A nanobody against a bacterial polymer-forming cytoskeletal protein

A glutamate stands out among the isoleucine-rich strands of this site, placing a negative charge beside a largely hydrophobic surface. It belongs to the target, a polymer-forming cytoskeletal protein from bacteria, against which a series of nanobody variants is compared here. All structures and binding outcomes that follow are computed, and none is measured.

Target sequence: MRKKSYKNLSIIDRELKIEGSIKSAGKLIIKGQVNGTIEGDVVIIAKDGRVNSSATKVSSMTIGGDFQGNLSASRELIVLSTGICSGKVACKDLIVENGGILNAEVSCKTPNSLSTEKELPPFDHSELKEVEK

Starting nanobody: EVQVVESGGGLVQPGGSLRLSCAASGFSGGKSTTYIAWYRQAPGNQHERVAIIFLSGSENYPDSVKGRFTISRDNAKNTGYLQMNSLKSEDTAVYYCARFVFDSSSNIPEQYWGQGTQVTVSS

Backbone model:
């Protein structure tokens, strides 16, 4: 019997401020403020969430709030229309929803379909790319 | 609670077409889908996103399916669709629909997955 529950769910709520290092094996939702480092699997920064991180390593990140710093997302990074991602990003796959802001140096895996050699700080908000796959 | 059900998979010959459906039900007040995405996984491979559509209508596809796959949504029916044309043997996989849902009352994002539907492309 498998339930679709968040058995490994952690929530950093809106009024919580963390300074330090976070390691999470499951899903982590950040509605508050984190200053420091993150090692995680699935990490979601909610609209009100703010992360300032010298080193964040995750499998998947969805950014609805504000991320600044260095980010490595081994599977995918999605920046929602409310999201802001600044700094340096290494990821396999990147999508920025119309309205999302990506102001970062980006390094994604080849085969950089069509735009790999470009770093595009001012992104077109109307859609996003696939920086593959 | 929210349920997601995929349908429309099956066996087709190379060059054929299939249309997958992703029906959702059980939404309580304050929950809305911000995006619908389709992922696929063949045995021994990692999950691959093959389409995403946001509430704004923006769509994104990886190069492996661009021009062949089209995602759409019918908000009145709470249903998303994946039209797959010019299918190739390498498109054989289990296809999963994922819905990213925002609950305005709790301000907690949630993601729901279906159980998957098999697509097999073979002569």
């Amino acid at each position: 019997m498998r339930k679709k529950s968040y058995k490994n769910l952690s929530i950093i709520d809106r009024e919580l401020k963390i300074e330090g290092s976070i390691k999470s094996a499951g899903k982590l939702i950040i509605k508050g403020q984190v200053n420091g480092t993150i090692e995680g699997d699935v990490v979601i920064i909610a609209k009100d969430g703010r992360v300032n991180s010298s080193a964040t390593k995750v499998s998947s990140m969805t950014i609805g709030g504000d991320f600044q710093g260095n980010l490595s997302a081994s599977r995918e990074l999605i920046v929602l229309s409310t999201g802001i991602c600044s700094g340096k990003v290494a990821c396999k796959d990147l999508i920025v929803e119309n309205g999302g802001i990506l102001n970062a140096e980006v390094s994604c895996k080849t085969p950089n379909s069509l735009s790999t050699e470009k770093e595009l700080p001012p992104f077109d908000h109307s859609e996003l790319k696939e920086v593959e796959k | 609670e929210v349920q997601v059900v995929e349908s429309g998979g099956g066996l087709v010959q190379p060059g054929g077409s299939l249309r997958l459906s992703c029906a959702a039900s059980g939404f309580s007040g304050g929950k809305s889908t911000t995006y619908i995405a389709w992922y696929r996984q063949a045995p021994g491979n990692q999950h691959e996103r093959v389409a995403i559509i946001f509430l704004s209508g923006s769509e994104n596809y990886p190069d492996s399916v661009k021009g062949r796959f089209t995602i759409s949504r019918d908000n009145a029916k709470n249903t998303g669709y994946l039209q797959m044309n010019s299918l190739k043997s390498e498109d054989t996989a289990v296809y999963y629909c994922a819905r990213f849902v925002f609950d305005s009352s709790s301000n907690i994002p949630e993601q729901y997955w279906g159980q998957g539907t098999q697509v097999t492309v073979s002569s």

Numbering runs sequentially along each chain, without an antibody scheme, and the glutamate is target E76. In the starting model it accepts a hydrogen bond from binder framework residue Y39, while framework R49 forms salt bridges with target E76 and D93. The binder's loops cover the hydrophobic strands: Y35 of CDR1 lies on target I78 and L80, CDR2 gathers around target I95, and CDR3 spans target I29, I44, T62 and L80. Each round mutates the best design so far, called the parent.

Round 1 swaps S58H+F100W into the parent, a change predicted to impair binding severely. Binder S58 in CDR2 has no stable contact, whereas F100 in CDR3 rests on target I44, T62 and L80. The variant cannot be placed reliably on the target. The larger indole may crowd that patch, but its effect cannot be separated from the histidine's.

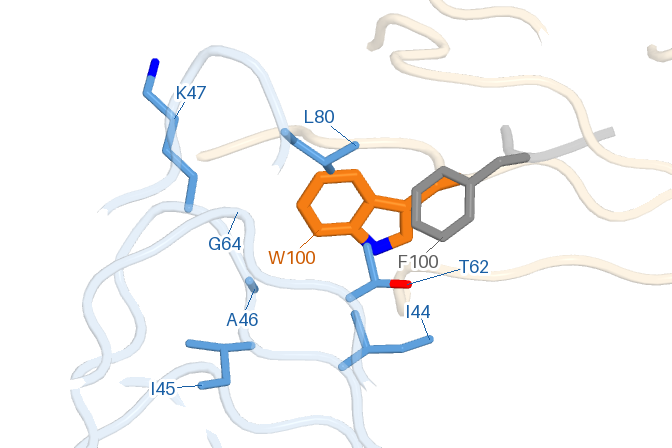
F100W near target I44, T62 and L80, with the old side chain in gray, the new one in orange and target residues in blue. Only one of the repeated predictions is pictured each time, with dashes for its possible hydrogen bonds; the description keeps to bonds found in a majority of the models.

Round 2 tests F54R. Next to the parent, this variant is predicted to bind far worse. The CDR2 phenylalanine lies across target I78, I95 and E97, and with arginine no dependable binding arrangement emerges. Although arginine could in principle pair with E97, covering the isoleucines appears to matter more.

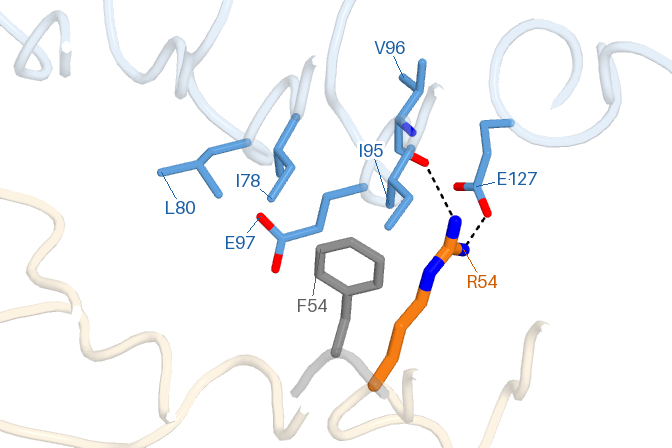
F54R beside target I78, L80, I95 and E97.

If the binder is mutated by Y61R+S106Q, as in round 3, it is expected to bind about as strongly as before. Position 61 in CDR2 makes no lasting contact with either side chain. In CDR3, the backbone hydrogen bond between S106 and target K31 gives way to a glancing contact as the binder shifts. That bond seems dispensable in this setting. The starting design remains the parent.

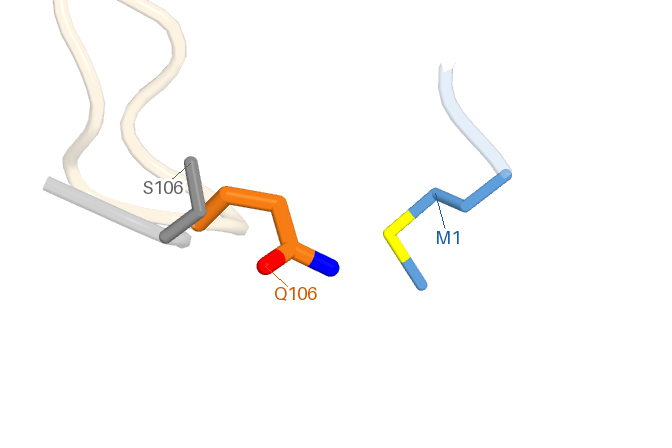
S106Q with target M1, the old binder laid onto the new pose.

In round 4, modelled engagement of the target by the E110Y variant intensifies. Binder E110 in CDR3 has no steady partner, but the tyrosine settles against Y6, in a target loop, and the binder's position adjusts. An aromatic ring plausibly buries surface that a short, charged side chain leaves open. E110Y is carried forward.

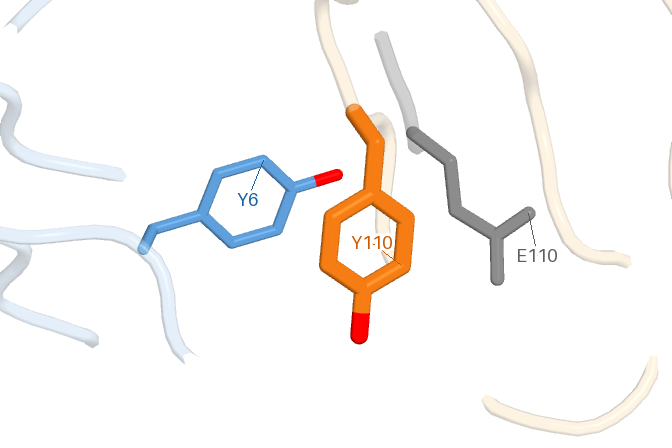
E110Y beside target Y6.

Consider P109S in round 5. Relative to the parent, predicted affinity is sharply lowered. This CDR3 proline nestles against target I29, I44 and A46, and the serine variant yields no trustworthy complex. Proline offers a nonpolar ring and restricts the backbone, so a small, polar replacement probably costs both packing and loop shape.

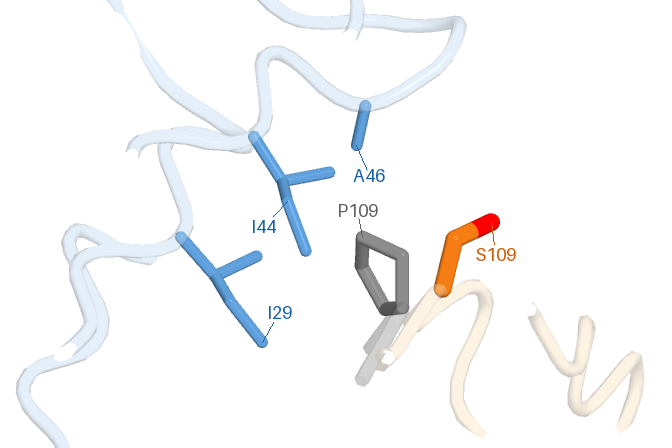
P109S with target I29, I44 and A46.

For the F100R+Y110E variant of round 6, the interface is predicted to bind much worse. The mutations remove the binder's ring on target I44, T62 and L80 along with its ring on target Y6, and the orientation of the binder becomes uncertain. Y110E undoes an earlier gain, but the starting design forms a defined complex with that glutamate. The further damage therefore probably comes from bringing arginine's charge onto a mostly nonpolar patch.

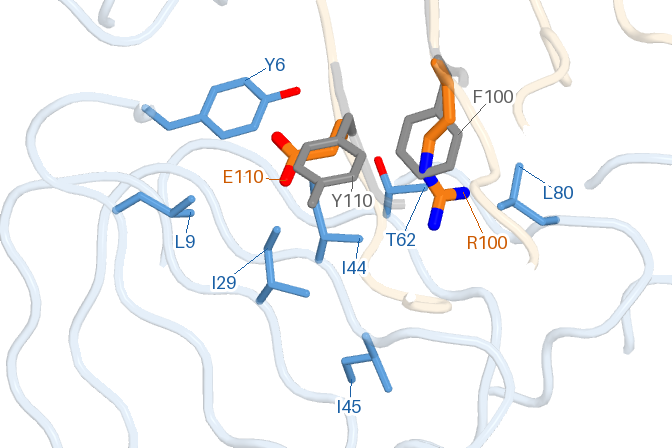
F100R+Y110E laid onto the earlier design's pose, with target Y6, I44, T62 and L80.

Introduced into the parent in round 7, I52G+S106Y+P109Y greatly impairs computed binding. In the parent, I52 of CDR2 grazes target I78 and I95, S106 has its backbone hydrogen bond to target K31, and P109 sits on target I29, I44 and A46. The variant finds no convincing placement. Losing the proline is a plausible cause, given round 5, but the other mutations may contribute.

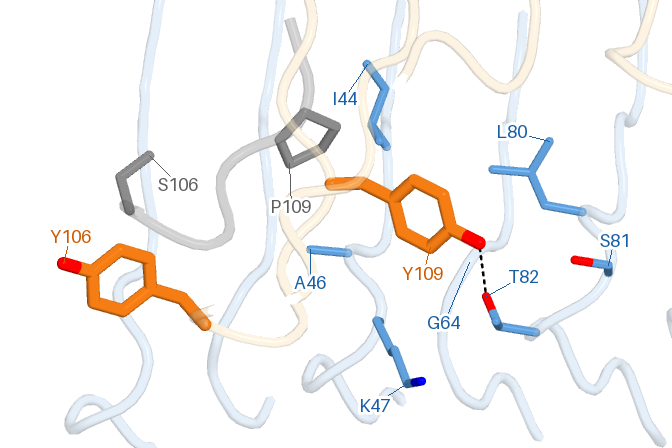
P109Y and S106Y near target I44, A46, K47 and L80.

Round 8 brings Y35M+N107R+Q111M, and next to the parent this variant is expected to bind far worse. Binder Y35 covers target I78 and L80. In CDR3, N107 brushes target R14, K31 and D48, and Q111 has a backbone hydrogen bond to target K27. No reliable complex is obtained after mutation. Loss of the ring could hurt, as could an arginine near the target's positive R14 and K31, but neither is tested alone.

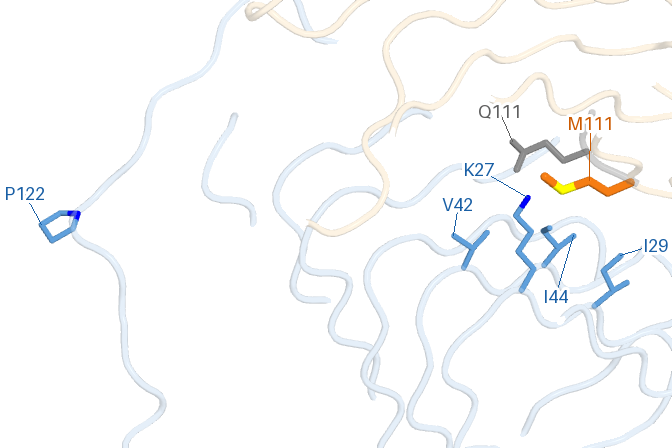
Q111M among target K27, I29, V42 and I44.

If the binder takes I52W, in round 9, it is predicted to bind much less strongly. The isoleucine only skims target I78 and I95, yet tryptophan leaves the binder without a well-defined placement. A light contact need not imply spare room, and the bulky indole may displace neighbouring side chains or hold the surfaces apart.

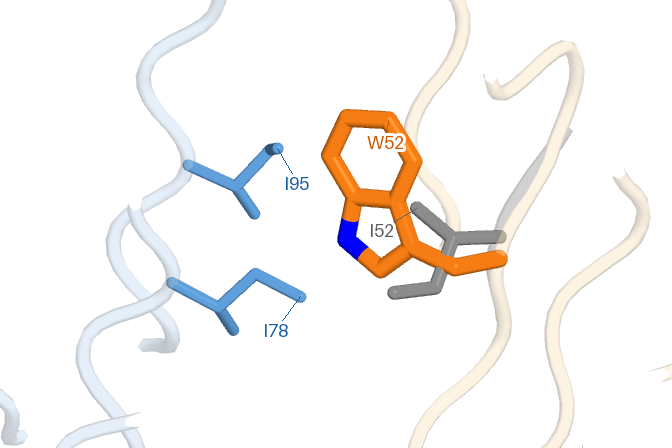
I52W facing target I78 and I95.

With L55A+F100L in round 10, predicted engagement of the target intensifies greatly. Position 55 in CDR2 has no persistent contact before or after. Binder L100 touches target I44, T62 and L80 more lightly than phenylalanine does, but packing appears elsewhere: binder T34 on target L80, binder Q46 on target R75, and binder I108 on target I29. Smaller side chains may let the whole face seat more closely, although the credit cannot be divided between them. Both mutations pass into the parent.

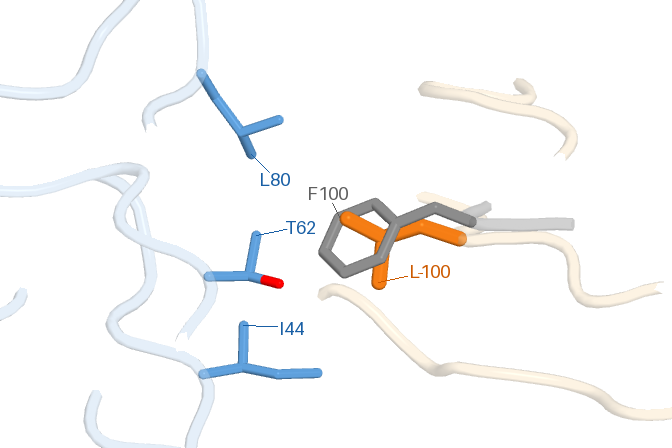
F100L with target I44, T62 and L80.

Consider L100V in round 11. Relative to the new parent, computed affinity is greatly lowered. Valine gives up leucine's light contacts with target I44, T62 and L80, the binder shifts, and its Q46 leaves target R75. Smaller is thus not always favored here. Valine is probably too short, or branches too near the backbone, to fit this patch.

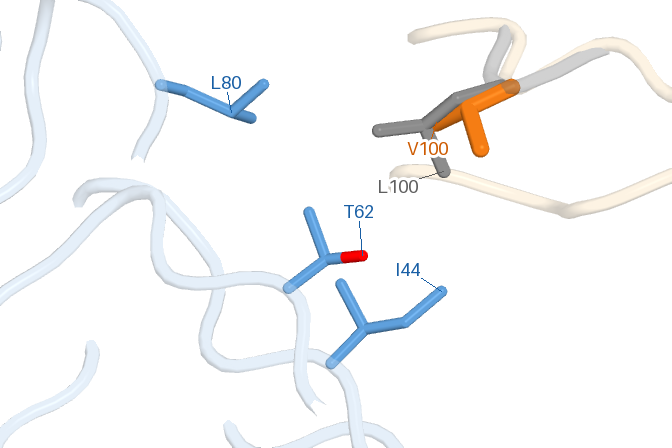
L100V with target I44, T62 and L80.

For the F102E+N107G+Q111R variant of round 12, the interface is predicted to bind better. All three mutations lie in CDR3. Position 102 still has no steady partner, and position 107 trades faint contacts with target R14 and K31 for faint ones with K31 and A46. Binder Q111 by now only brushes target K27, V42 and I44, whereas R111 forms a salt bridge with target E76 in a shifted complex. That charge pair is the most visible explanation, though it is not isolated. All three are carried forward.

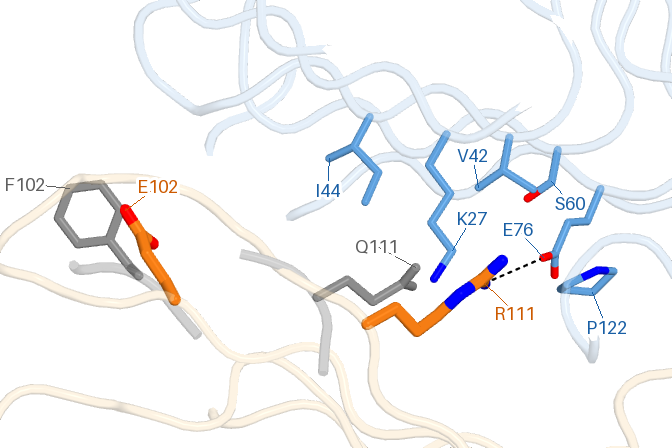
Q111R and F102E with target K27, V42, I44 and E76.

Swapped into the parent in round 13, A55H+S58N does not appreciably alter modelled binding. In CDR2, histidine loses the alanine's slight contact with target E97. Binder N58 packs against target N98 and hydrogen-bonds to its backbone, where serine merely grazes it. The new bond may do little more than replace bonds to water, and the parent is retained.

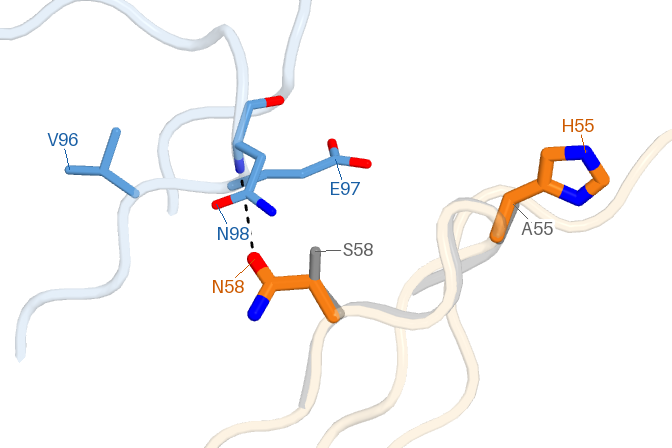
S58N and A55H near target V96, E97 and N98.

Round 14 tests F54N+Y112A. Next to the parent, the variant is predicted to bind far worse. Binder F54 now spans target I78, L80, I95 and E97, while Y112 in CDR3 has no regular contact. The variant's placement is unresolved. As in round 2, a polar residue at 54 probably fails to cover the hydrophobic strands, although Y112 could also help support its own loop.

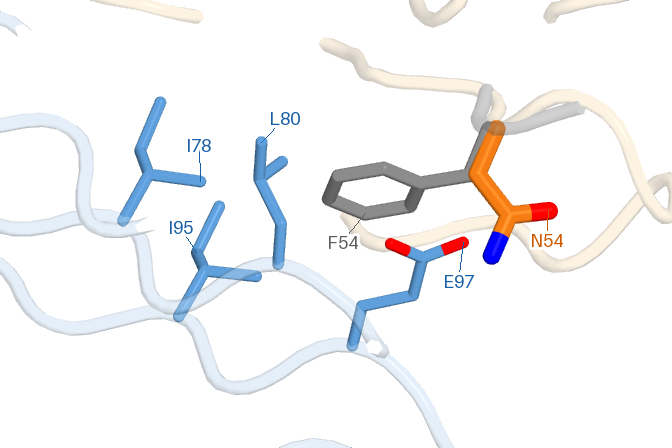
F54N laid onto the earlier design's pose, with target I78, L80, I95 and E97.

If the binder receives P109V, in round 15, it is expected to bind far less strongly. Valine keeps the contact with target I44 but loses those with I29 and A46. Together with the serine result, this suggests that hydrophobicity alone is insufficient and that proline's shape or backbone constraint matters.

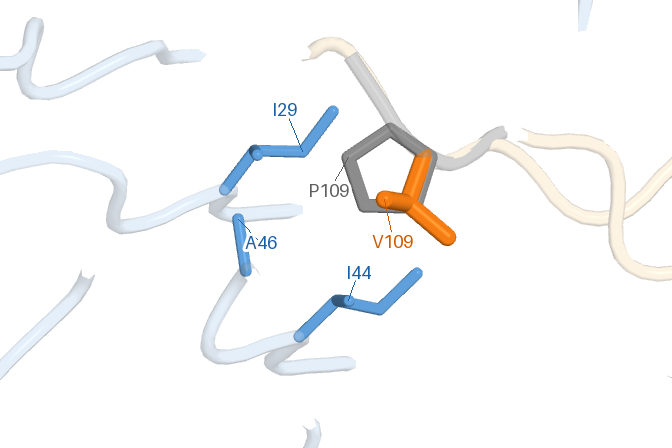
P109V with target I29, I44 and A46.

In round 16, computed engagement by the Y110F variant persists essentially unchanged. Binder Y110 lies against target Y6 and L9, and after a shift of the binder, phenylalanine lies against target L9 and K27. The ring appears to matter more than its hydroxyl or its exact partners. The parent keeps tyrosine.

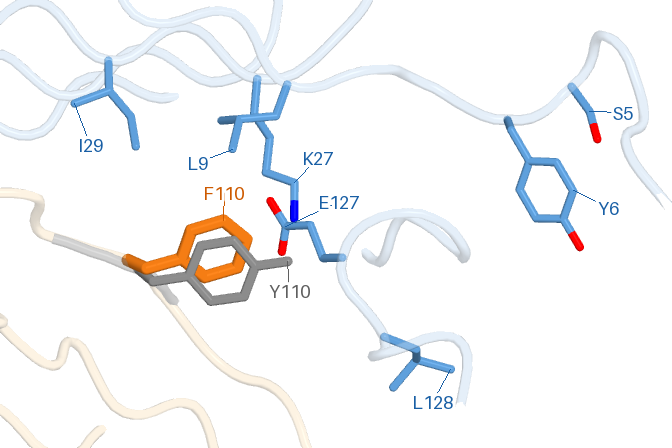
Y110F near target Y6, L9 and K27.

Consider I108D+P109V+R111Q in round 17. Relative to the parent, predicted affinity is lowered. Binder position 108 in CDR3 exchanges packing on target I11 for salt bridges with target R14 and K31. Binder V109 reaches target I44 and A46 but not I29. Binder Q111 gives up the bridge to target E76, instead lying against target K27 and I44 with a backbone hydrogen bond to K27. As the binder shifts, its Y35 gains target L80, and the backbone bond of its S106 moves from target K31 to R14. The loss is milder than with P109V alone, so the other two mutations together seem to compensate in part. None is kept.

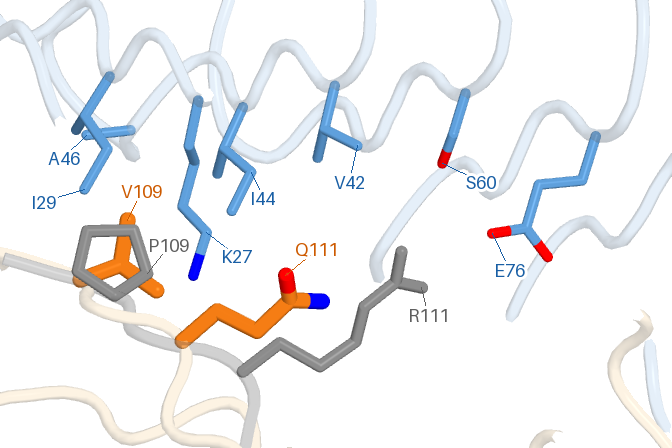
R111Q and P109V with target K27, I29, I44, A46 and E76.

The best design overall is the variant from round 12, which carries L55A+F100L+F102E+N107G+E110Y+Q111R. It is predicted to bind far better than the start, and its interface is modelled with confidence.

Final nanobody: EVQVVESGGGLVQPGGSLRLSCAASGFSGGKSTTYIAWYRQAPGNQHERVAIIFASGSENYPDSVKGRFTISRDNAKNTGYLQMNSLKSEDTAVYYCARLVEDSSSGIPYRYWGQGTQVTVSS

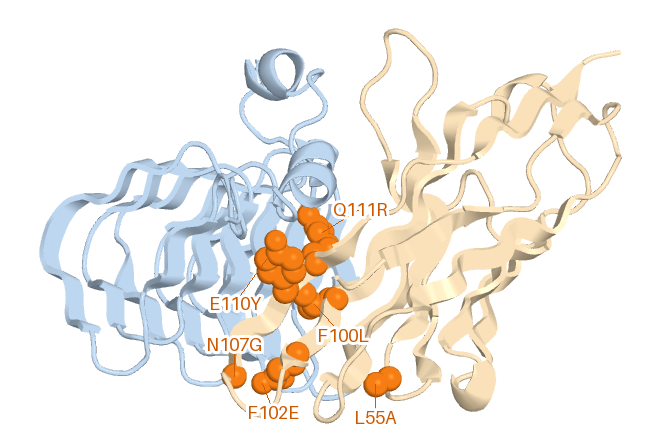
The whole final complex, with the target in pale blue, the binder in pale orange and the side chains that differ from the start as orange spheres.

Against this target, the predictions favor closely fitted nonpolar cover for the strands. That means phenylalanine at binder 54 over target I78, L80 and I95, proline at binder 109 over target I29, I44 and A46, and leucine at binder 100, introduced together with alanine at 55, beside target L80. An aromatic ring at binder 110, either tyrosine or phenylalanine, suits the region around target Y6 and L9.

Around this core, the favored design meets target E76 with binder Y39, R49 and R111, and R49 also pairs with target D93. The binder's framework extends the interface, with Q46 and H47 on target R75 and with Y96 and W113 on target F123, although no mutation tests these framework contacts. Binder positions 58, 61 and 106 tolerate some change. The predictions disfavor polar or charged replacements at binder 54, arginine or the shorter valine at 100, tryptophan's bulk at 52 and possibly at 100, and every tested replacement of the proline at 109.